Side-chain substitutions in an antibody Fv directed at a DUF7716 domain-containing protein

Target, a DUF7716 domain-containing protein from Actinomycetes: MEMLLGRVLCTAGELPWTHALFAPPDSRFDDESLPVLVWDVDDVADGATDLPSQASVLGYEYVLGIDDVQSIVANARAQRPGATTADLLLAFQHYLARDAFVVWTR

Starting Fv, with heavy (HC) and light (LC) chains each numbered sequentially: VH: QLQLQESGPGLVKPSETLTLTCTVSGGSINSRSNAWVWIRQPPGKGLEWIGHIYYGGRTHYNPSLKSRVTVSVDTSKNQFSLKLNSVAATDTALYYCARLLLTLEGSNLDIWGQGTLVTVSS VL: QSALTQPASVSGSPGQSITISCTGTSSDVGGRGSVSWYQQHPGKAPELMIYKTSKRPSGVSDRFSGSKSGNTASLTISGLQAEDEADYYCSSLGRGQIRVFGGGTKLTVL

A model of the two together, with the target as the first chain:
Amino acid sequence: MEMLLGRVLCTAGELPWTHALFAPPDSRFDDESLPVLVWDVDDVADGATDLPSQASVLGYEYVLGIDDVQSIVANARAQRPGATTADLLLAFQHYLARDAFVVWTR
Amino acid sequence: QLQLQESGPGLVKPSETLTLTCTVSGGSINSRSNAWVWIRQPPGKGLEWIGHIYYGGRTHYNPSLKSRVTVSVDTSKNQFSLKLNSVAATDTALYYCARLLLTLEGSNLDIWGQGTLVTVSS
Amino acid sequence: QSALTQPASVSGSPGQSITISCTGTSSDVGGRGSVSWYQQHPGKAPELMIYKTSKRPSGVSDRFSGSKSGNTASLTISGLQAEDEADYYCSSLGRGQIRVFGGGTKLTVL
Repeated sequence: MEMLLGRVLCTAGELPWTHALFAPPDSRFDDESLPVLVWDVDDVADGATDLPSQASVLGYEYVLGIDDVQSIVANARAQRPGATTADLLLAFQHYLARDAFVVWTR
Repeated sequence: QLQLQESGPGLVKPSETLTLTCTVSGGSINSRSNAWVWIRQPPGKGLEWIGHIYYGGRTHYNPSLKSRVTVSVDTSKNQFSLKLNSVAATDTALYYCARLLLTLEGSNLDIWGQGTLVTVSS
Repeated sequence: QSALTQPASVSGSPGQSITISCTGTSSDVGGRGSVSWYQQHPGKAPELMIYKTSKRPSGVSDRFSGSKSGNTASLTISGLQAEDEADYYCSSLGRGQIRVFGGGTKLTVL
């Protein structure tokens, strides 16, 4: 499923926790309009479609599991109940850079 | 060709800390497409996932072991390590390191070390 | 996390087809979760035979096939041979990004 990064962050709680976030190589995660892929590389139902070969050809790389994205967003919203997409993007960037949740109350 | 080799003590006393190291050769441990995994197998029993570490250092641990386990990476030595605190006889097992390949074409444990037996005994 | 249930043992004669089952729940195997299968000969590390429920890695014989239906994944070995005698483990993704293994099935070739 192709999505924009900002949309992934805003709707994280509605995404399947078994999926993973993939992005183009050398992506900067400071842009909510970044095209990303939310994909279950392990999803094989009877008659299920194979992998999106175009994304493999373009070299999309693993970023995070969706359950981790959900945790980042939930943590951010617990600190700022009205968190904007920009706030969620900062929380996401912080987690990728520091392997820790952002802290805004300090 | 990427290869994995476990190293560490074969015998550890109860209540002590087990430390194992896995050396990665034929490729860099610092790869976005890889997670580095510890799995164990008690004698005559099945396989148990201990935990793993991603590019960037994020870890996930088996909940039954989480309070006692740490997995870490040393990129300068191209190695990752398992630390298991407060070992008991039930921690006696063959310990494997493995690579979890994370691609759009599938995730899989395609490369395993040979395994190292660790016995917990007085 | 949900356990994966495998029979403790299965047997067959050379040339026969046999099937090893791996039963999970509607939230993993029965849902969108895929299953991997590993073969382990005595004294050896496990070897990946099937991933993504039905895909074979390069170098694995087409006598090995995988499928799933409902909450159960299946590994089928056709044209059974003596070297197929081994332990077989299924695995799937669990919560917290931890993978779970089945208890293992010992295949005996009679």

All structures and binding outcomes described here are computed predictions, not experimental measurements.

1. The first variant is HC R58F + LC Q97N. In CDR-H2, HC Arg58 forms a salt bridge with target Asp68, hydrogen-bonds to Tyr62 and Asp99, and lies against Leu64 and Tyr95, while LC Gln97 in CDR-L3 grazes target Trp17 and Asp67. The variant ranks worse than the starting design, which remains the current lead. Its pose is too uncertain to interpret. Phenylalanine cannot reproduce arginine's polar side-chain contacts, a plausible cost, although either substitution could be responsible.

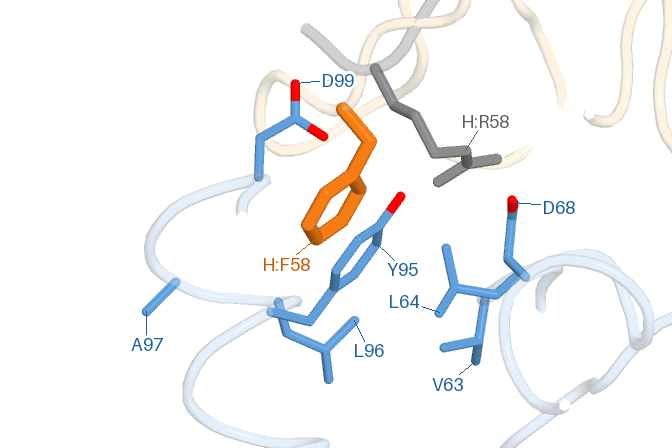
HC R58F, with the old side chain gray, the new one orange, and target residues including Leu64, Asp68, Tyr95 and Asp99 blue. Here and below, any dashes link polar atoms that lie close in one sampled model; the discussion ignores those that don't recur across predictions.

2. HC S107G + LC R99M alters two partners of target Asp42: the CDR-H3 serine hydrogen-bonds to it, and the CDR-L3 arginine forms a salt bridge. Predicted affinity falls sharply. No reliable pose emerges, but neither new residue offers a polar side chain, so the carboxylate probably loses its support.

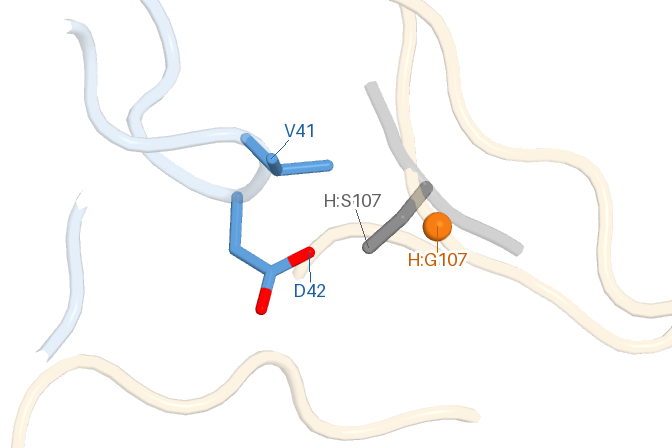
HC S107G beside target Val41 and Asp42.

3. LC R32Y replaces a CDR-L1 arginine that only brushes target His19, Asp40 and Asp42 to Val44. This variant ranks higher and becomes the current lead. The tyrosine rests against target Pro16, while LC Leu93 and the backbone of LC Ser27 engage Trp17. Better packing in this region appears to outweigh the loss of the salt bridge from HC Arg58 to target Asp68 and of the contact between LC Thr53 and target Val44.

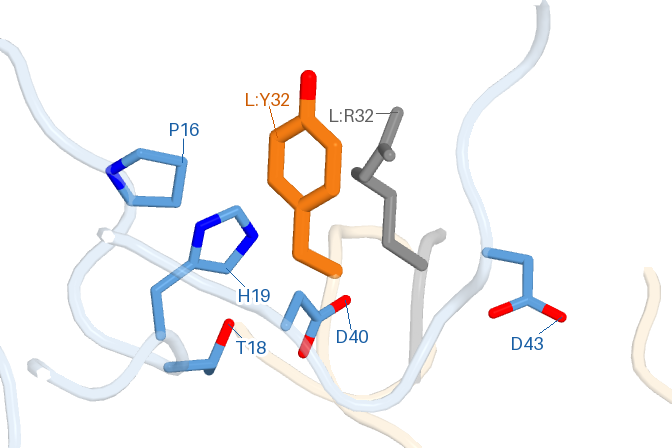
LC R32Y with target Pro16, Thr18, His19, Asp40 and Asp43.

4. HC S33N + LC V35R changes residues in CDR-H1 and CDR-L1, neither of which contacts the target consistently. The pair is expected to enhance affinity greatly and is carried forward in the current lead. HC Asn33 meets target Glu61 and hydrogen-bonds to the Tyr62 backbone, presumably because its amide reaches farther than serine's hydroxyl. LC Arg35 finds no lasting partner but may act indirectly, so the credit cannot be assigned. Elsewhere, LC Lys52 gains a salt bridge and a hydrogen bond with target Asp50, HC Leu104 exchanges target Ala55 for Leu58, and the recently acquired contacts of LC Ser27 and LC Tyr32 disappear.

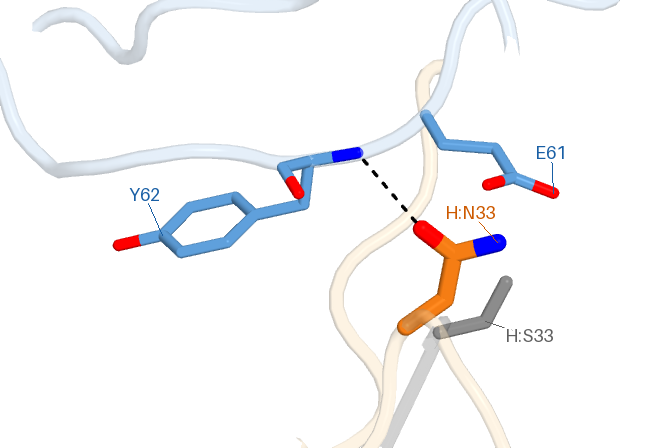
HC S33N next to target Glu61 and Tyr62.

5. HC S107A removes the hydroxyl from a serine that now sits against target Val41 and shares a backbone hydrogen bond with it. The ranking is essentially unchanged, and the current lead keeps serine. Alanine preserves both interactions, which suggests that the hydroxyl is dispensable in this arrangement.

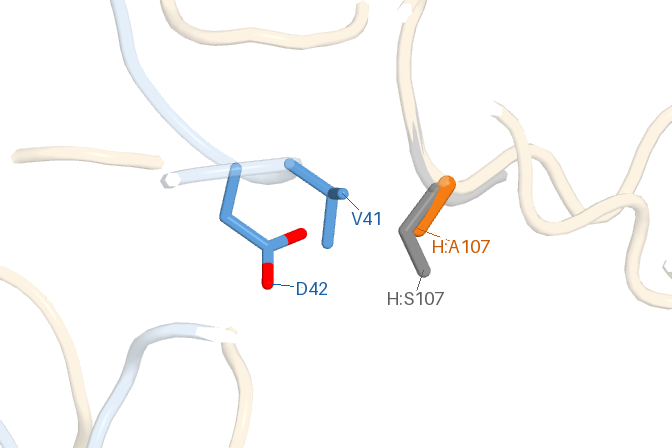
HC S107A with target Val41 and Asp42.

6. HC L102F enlarges a CDR-H3 leucine that lies against target Tyr62. The variant ranks far lower. Phenylalanine still meets Tyr62, but HC Ser107 loses its packing with target Val41, and LC Lys52 and LC Lys55 lose contacts with target Asp50, although new ones form at Asp42. The larger, more rigid ring may displace the neighbouring loops.

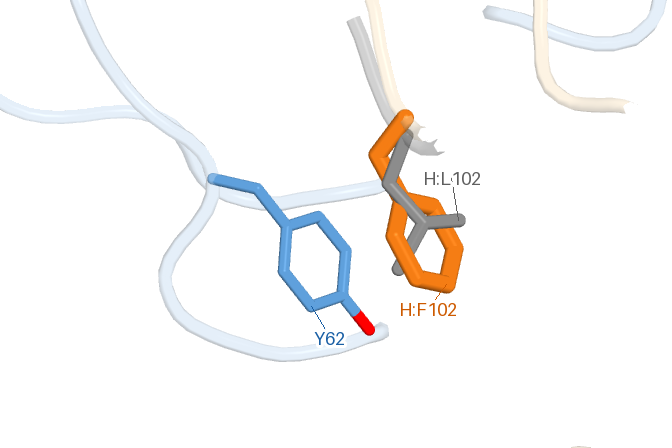
HC L102F beside target Tyr62.

7. In HC R58L + HC S107K, the original arginine hydrogen-bonds to the backbone of target Val63 and lies along Leu64, Tyr95, Leu96 and Asp99, and the serine pairs with target Val41. A large drop in predicted affinity follows. The pose shifts: HC Leu58 no longer reaches Val63 or Leu64, and HC Lys107 leaves Val41 and merely skims target Tyr62. Leucine lacks a side-chain hydrogen-bond donor, and lysine is probably too long for a site that accepts serine or alanine.

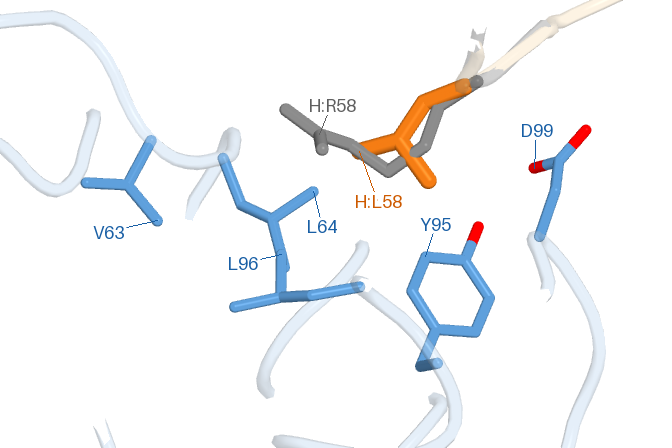
HC R58L among target Val63, Leu64, Tyr95, Leu96 and Asp99.

8. LC V29F puts an aromatic ring in place of a CDR-L1 valine in marginal contact with target Trp17. Predicted affinity holds about level, and the substitution is not kept. The phenylalanine makes no persistent target contact, so this position seems to contribute little directly.

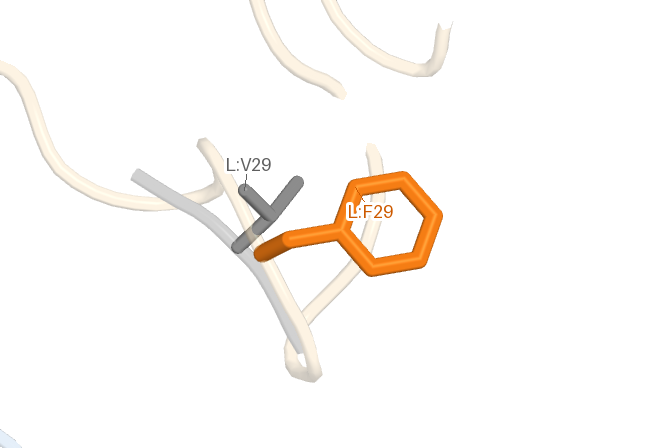
LC V29F, with no target residue near enough to be drawn.

9. HC N33D + LC R99H replaces the asparagine that engages target Glu61 and Tyr62, together with the arginine paired with target Asp42. The combination is expected to reduce affinity substantially. HC Asp33 loses the hydrogen bond and hardly reaches Glu61, LC His99 has no stable partner, and HC Leu104 slips from target Pro52 and Leu58 toward Leu51. Glu61 may repel the new carboxylate, while the shorter, mostly neutral histidine is probably a poor partner for Asp42.

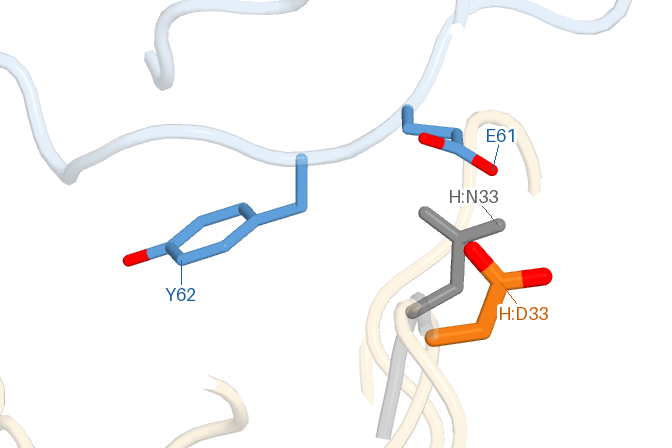
HC N33D near target Glu61 and Tyr62.

10. HC E105N + LC L93Y changes a CDR-H3 glutamate resting on target Leu51 and a CDR-L3 leucine touching target Trp17 and Thr18. Against the current lead, it ranks far worse. LC Tyr93 retains the leucine's contacts and adds hydrogen bonds to target Asp42 and the Thr18 backbone, but HC Asn105 makes only glancing contacts. HC Leu104 also loses target Leu37, and HC Ser107 loses its backbone bond to target Val41. A loosened CDR-H3 may cost more than the added bonds supply, whichever substitution causes it.

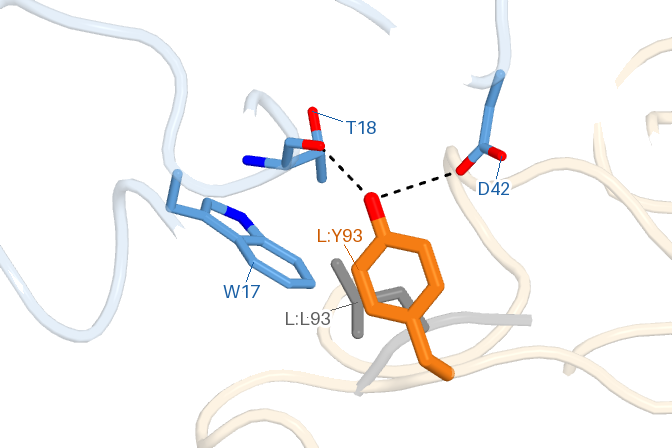
LC L93Y with target Trp17, Thr18 and Asp42.

11. HC Y54L + LC Q97Y exchanges a CDR-H2 tyrosine lying against target Tyr62 and a glutamine at the fringe of target Tyr62, Gly65, Asp67 and Asp68. Predicted affinity falls steeply. HC Leu54 still meets Tyr62, and LC Tyr97 hydrogen-bonds to the target backbone at Trp17, His19 and Ile66. However, HC Arg32, HC Arg58 and HC Thr59 lose interactions with target Asp26, Leu96 and Asp99, respectively. Leucine may replace the aromatic ring poorly, or the new tyrosine may push the heavy chain out of position.

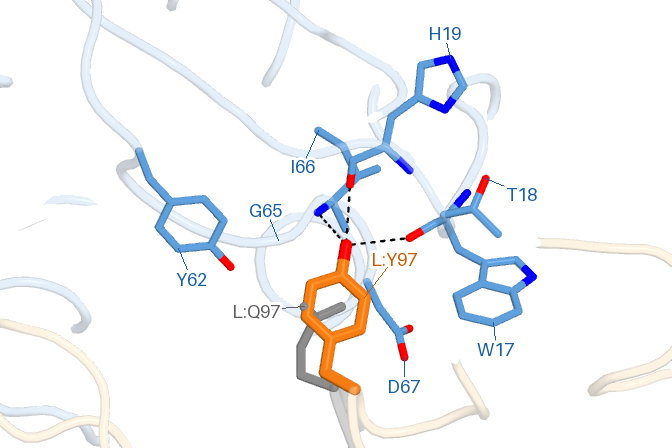
LC Q97Y amid target residues including Trp17, His19, Gly65, Ile66 and Asp67.

12. HC L104V + LC R95N shortens two side chains. The CDR-H3 leucine occupies a hydrophobic patch formed by target Phe22, Leu37, Trp39, Pro52 and Leu58, and the CDR-L3 arginine flanks target Trp17 and forms a salt bridge with Asp67. The variant ranks lower. Valine no longer reaches Trp39, and asparagine gives up the salt bridge and most of the Trp17 contact. Poorer filling of the patch and the lost charge pair could each contribute.

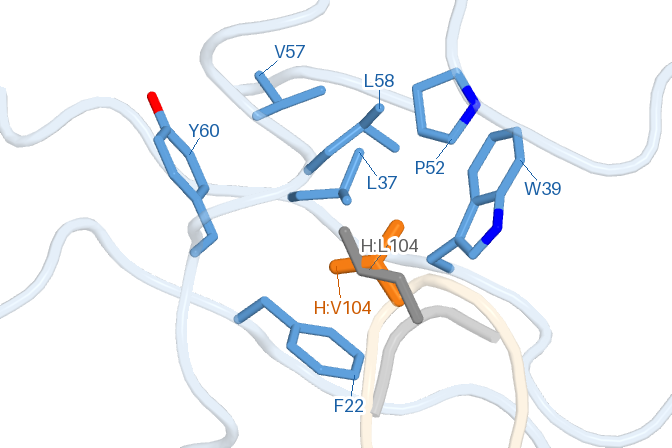
HC L104V with target residues including Phe22, Leu37, Trp39, Pro52 and Leu58.

13. LC D28E + LC K52R preserves both charges. The CDR-L1 aspartate lightly touches target Trp17, whereas the CDR-L2 lysine runs along target Val41 to Val44 and forms a salt bridge and a hydrogen bond with Asp50. The variant ranks about level with the current lead and is not adopted. LC Glu28 stays peripheral. LC Arg52 keeps the packing and hydrogen-bonds to the target backbone at Asp40, Val41, Asp43 and Asp50, perhaps offsetting the loss of the salt bridge and of the contact between HC Leu104 and target Leu37.

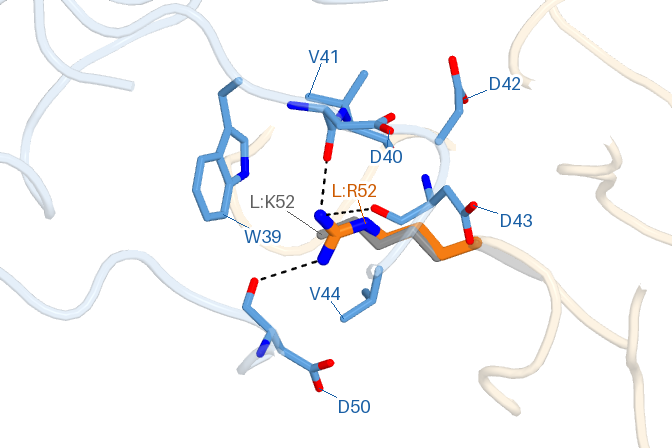
LC K52R alongside target Trp39 to Val44 and Asp50.

14. HC G106F adds a large side chain to a CDR-H3 glycine that just reaches target Val41. Little changes in predicted affinity, and the glycine is retained. The ring does not settle against the target. LC Ser34 gains contacts with target Asp42, while LC Arg99 loses its salt bridge there and hydrogen bonds to the target backbone at Val41 and Asp50 vanish. The contacts do not clearly explain why these losses are tolerated.

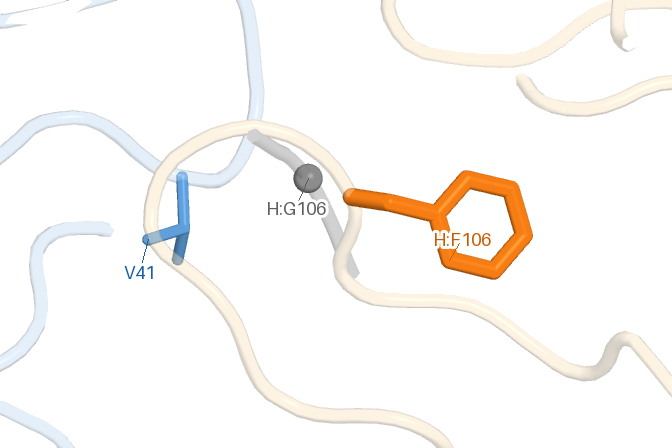
HC G106F near target Val41.

15. HC T103M + LC R99Y replaces a CDR-H3 threonine in slight contact with target Phe22 and Val41, along with the arginine bridging to target Asp42. This variant ranks much worse, and its placement on the target cannot be modelled with confidence. Losing the positive charge near Asp42 is a plausible cause, though the longer methionine may also interfere.

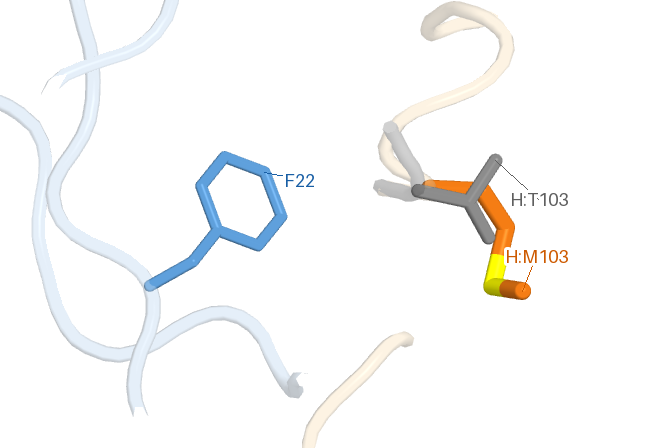
HC T103M beside target Phe22.

The best design overall is variant 4, which carries HC S33N + LC R32Y + LC V35R. It ranks far higher than the starting design, and its interface is predicted with confidence.

Final sequence: VH: QLQLQESGPGLVKPSETLTLTCTVSGGSINSRNNAWVWIRQPPGKGLEWIGHIYYGGRTHYNPSLKSRVTVSVDTSKNQFSLKLNSVAATDTALYYCARLLLTLEGSNLDIWGQGTLVTVSS VL: QSALTQPASVSGSPGQSITISCTGTSSDVGGYGSRSWYQQHPGKAPELMIYKTSKRPSGVSDRFSGSKSGNTASLTISGLQAEDEADYYCSSLGRGQIRVFGGGTKLTVL

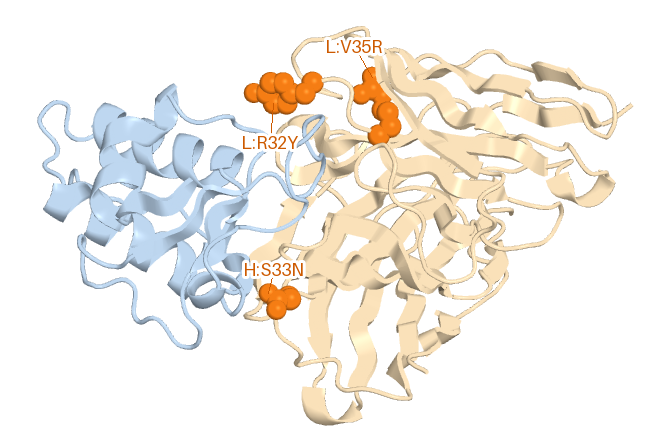
The whole final complex, with the target pale blue, the binder pale orange, and side chains that differ from the start as orange spheres.

The predictions favor a binder that combines closely fitted hydrophobic contacts with basic side chains facing the target's acidic residues. Leucine suits HC 104, in the patch around target Phe22 and Trp39, and also HC 102, which meets target Tyr62 together with HC Tyr54. The charge pairs join HC Arg32 to target Asp26 and Glu61, LC Lys52 and LC Lys55 to target Asp50, LC Lys68 to target Asp43, LC Arg95 to target Asp67, and LC Arg99 to target Asp42. Every variant replacing HC Arg58 or LC Arg99 ranks lower, although each carries a second substitution, and variant 14 loses the LC Arg99 salt bridge without evident cost.

The predictions also favor hydrogen bonds to the target backbone, from a neutral amide at HC 33, arginine at HC 58, lysine or arginine at LC 52, and the main chain of serine or alanine at HC 107. Tyrosine is preferred to arginine at LC 32. The clearest substitution to avoid is phenylalanine at HC 102, and paired substitutions also argue against an acid at HC 33, lysine at HC 107, and shorter side chains at HC 104 or LC 95. Extra hydrogen bonds from tyrosines in CDR-L3 bring no predicted net benefit in variants that also give up heavy-chain contacts.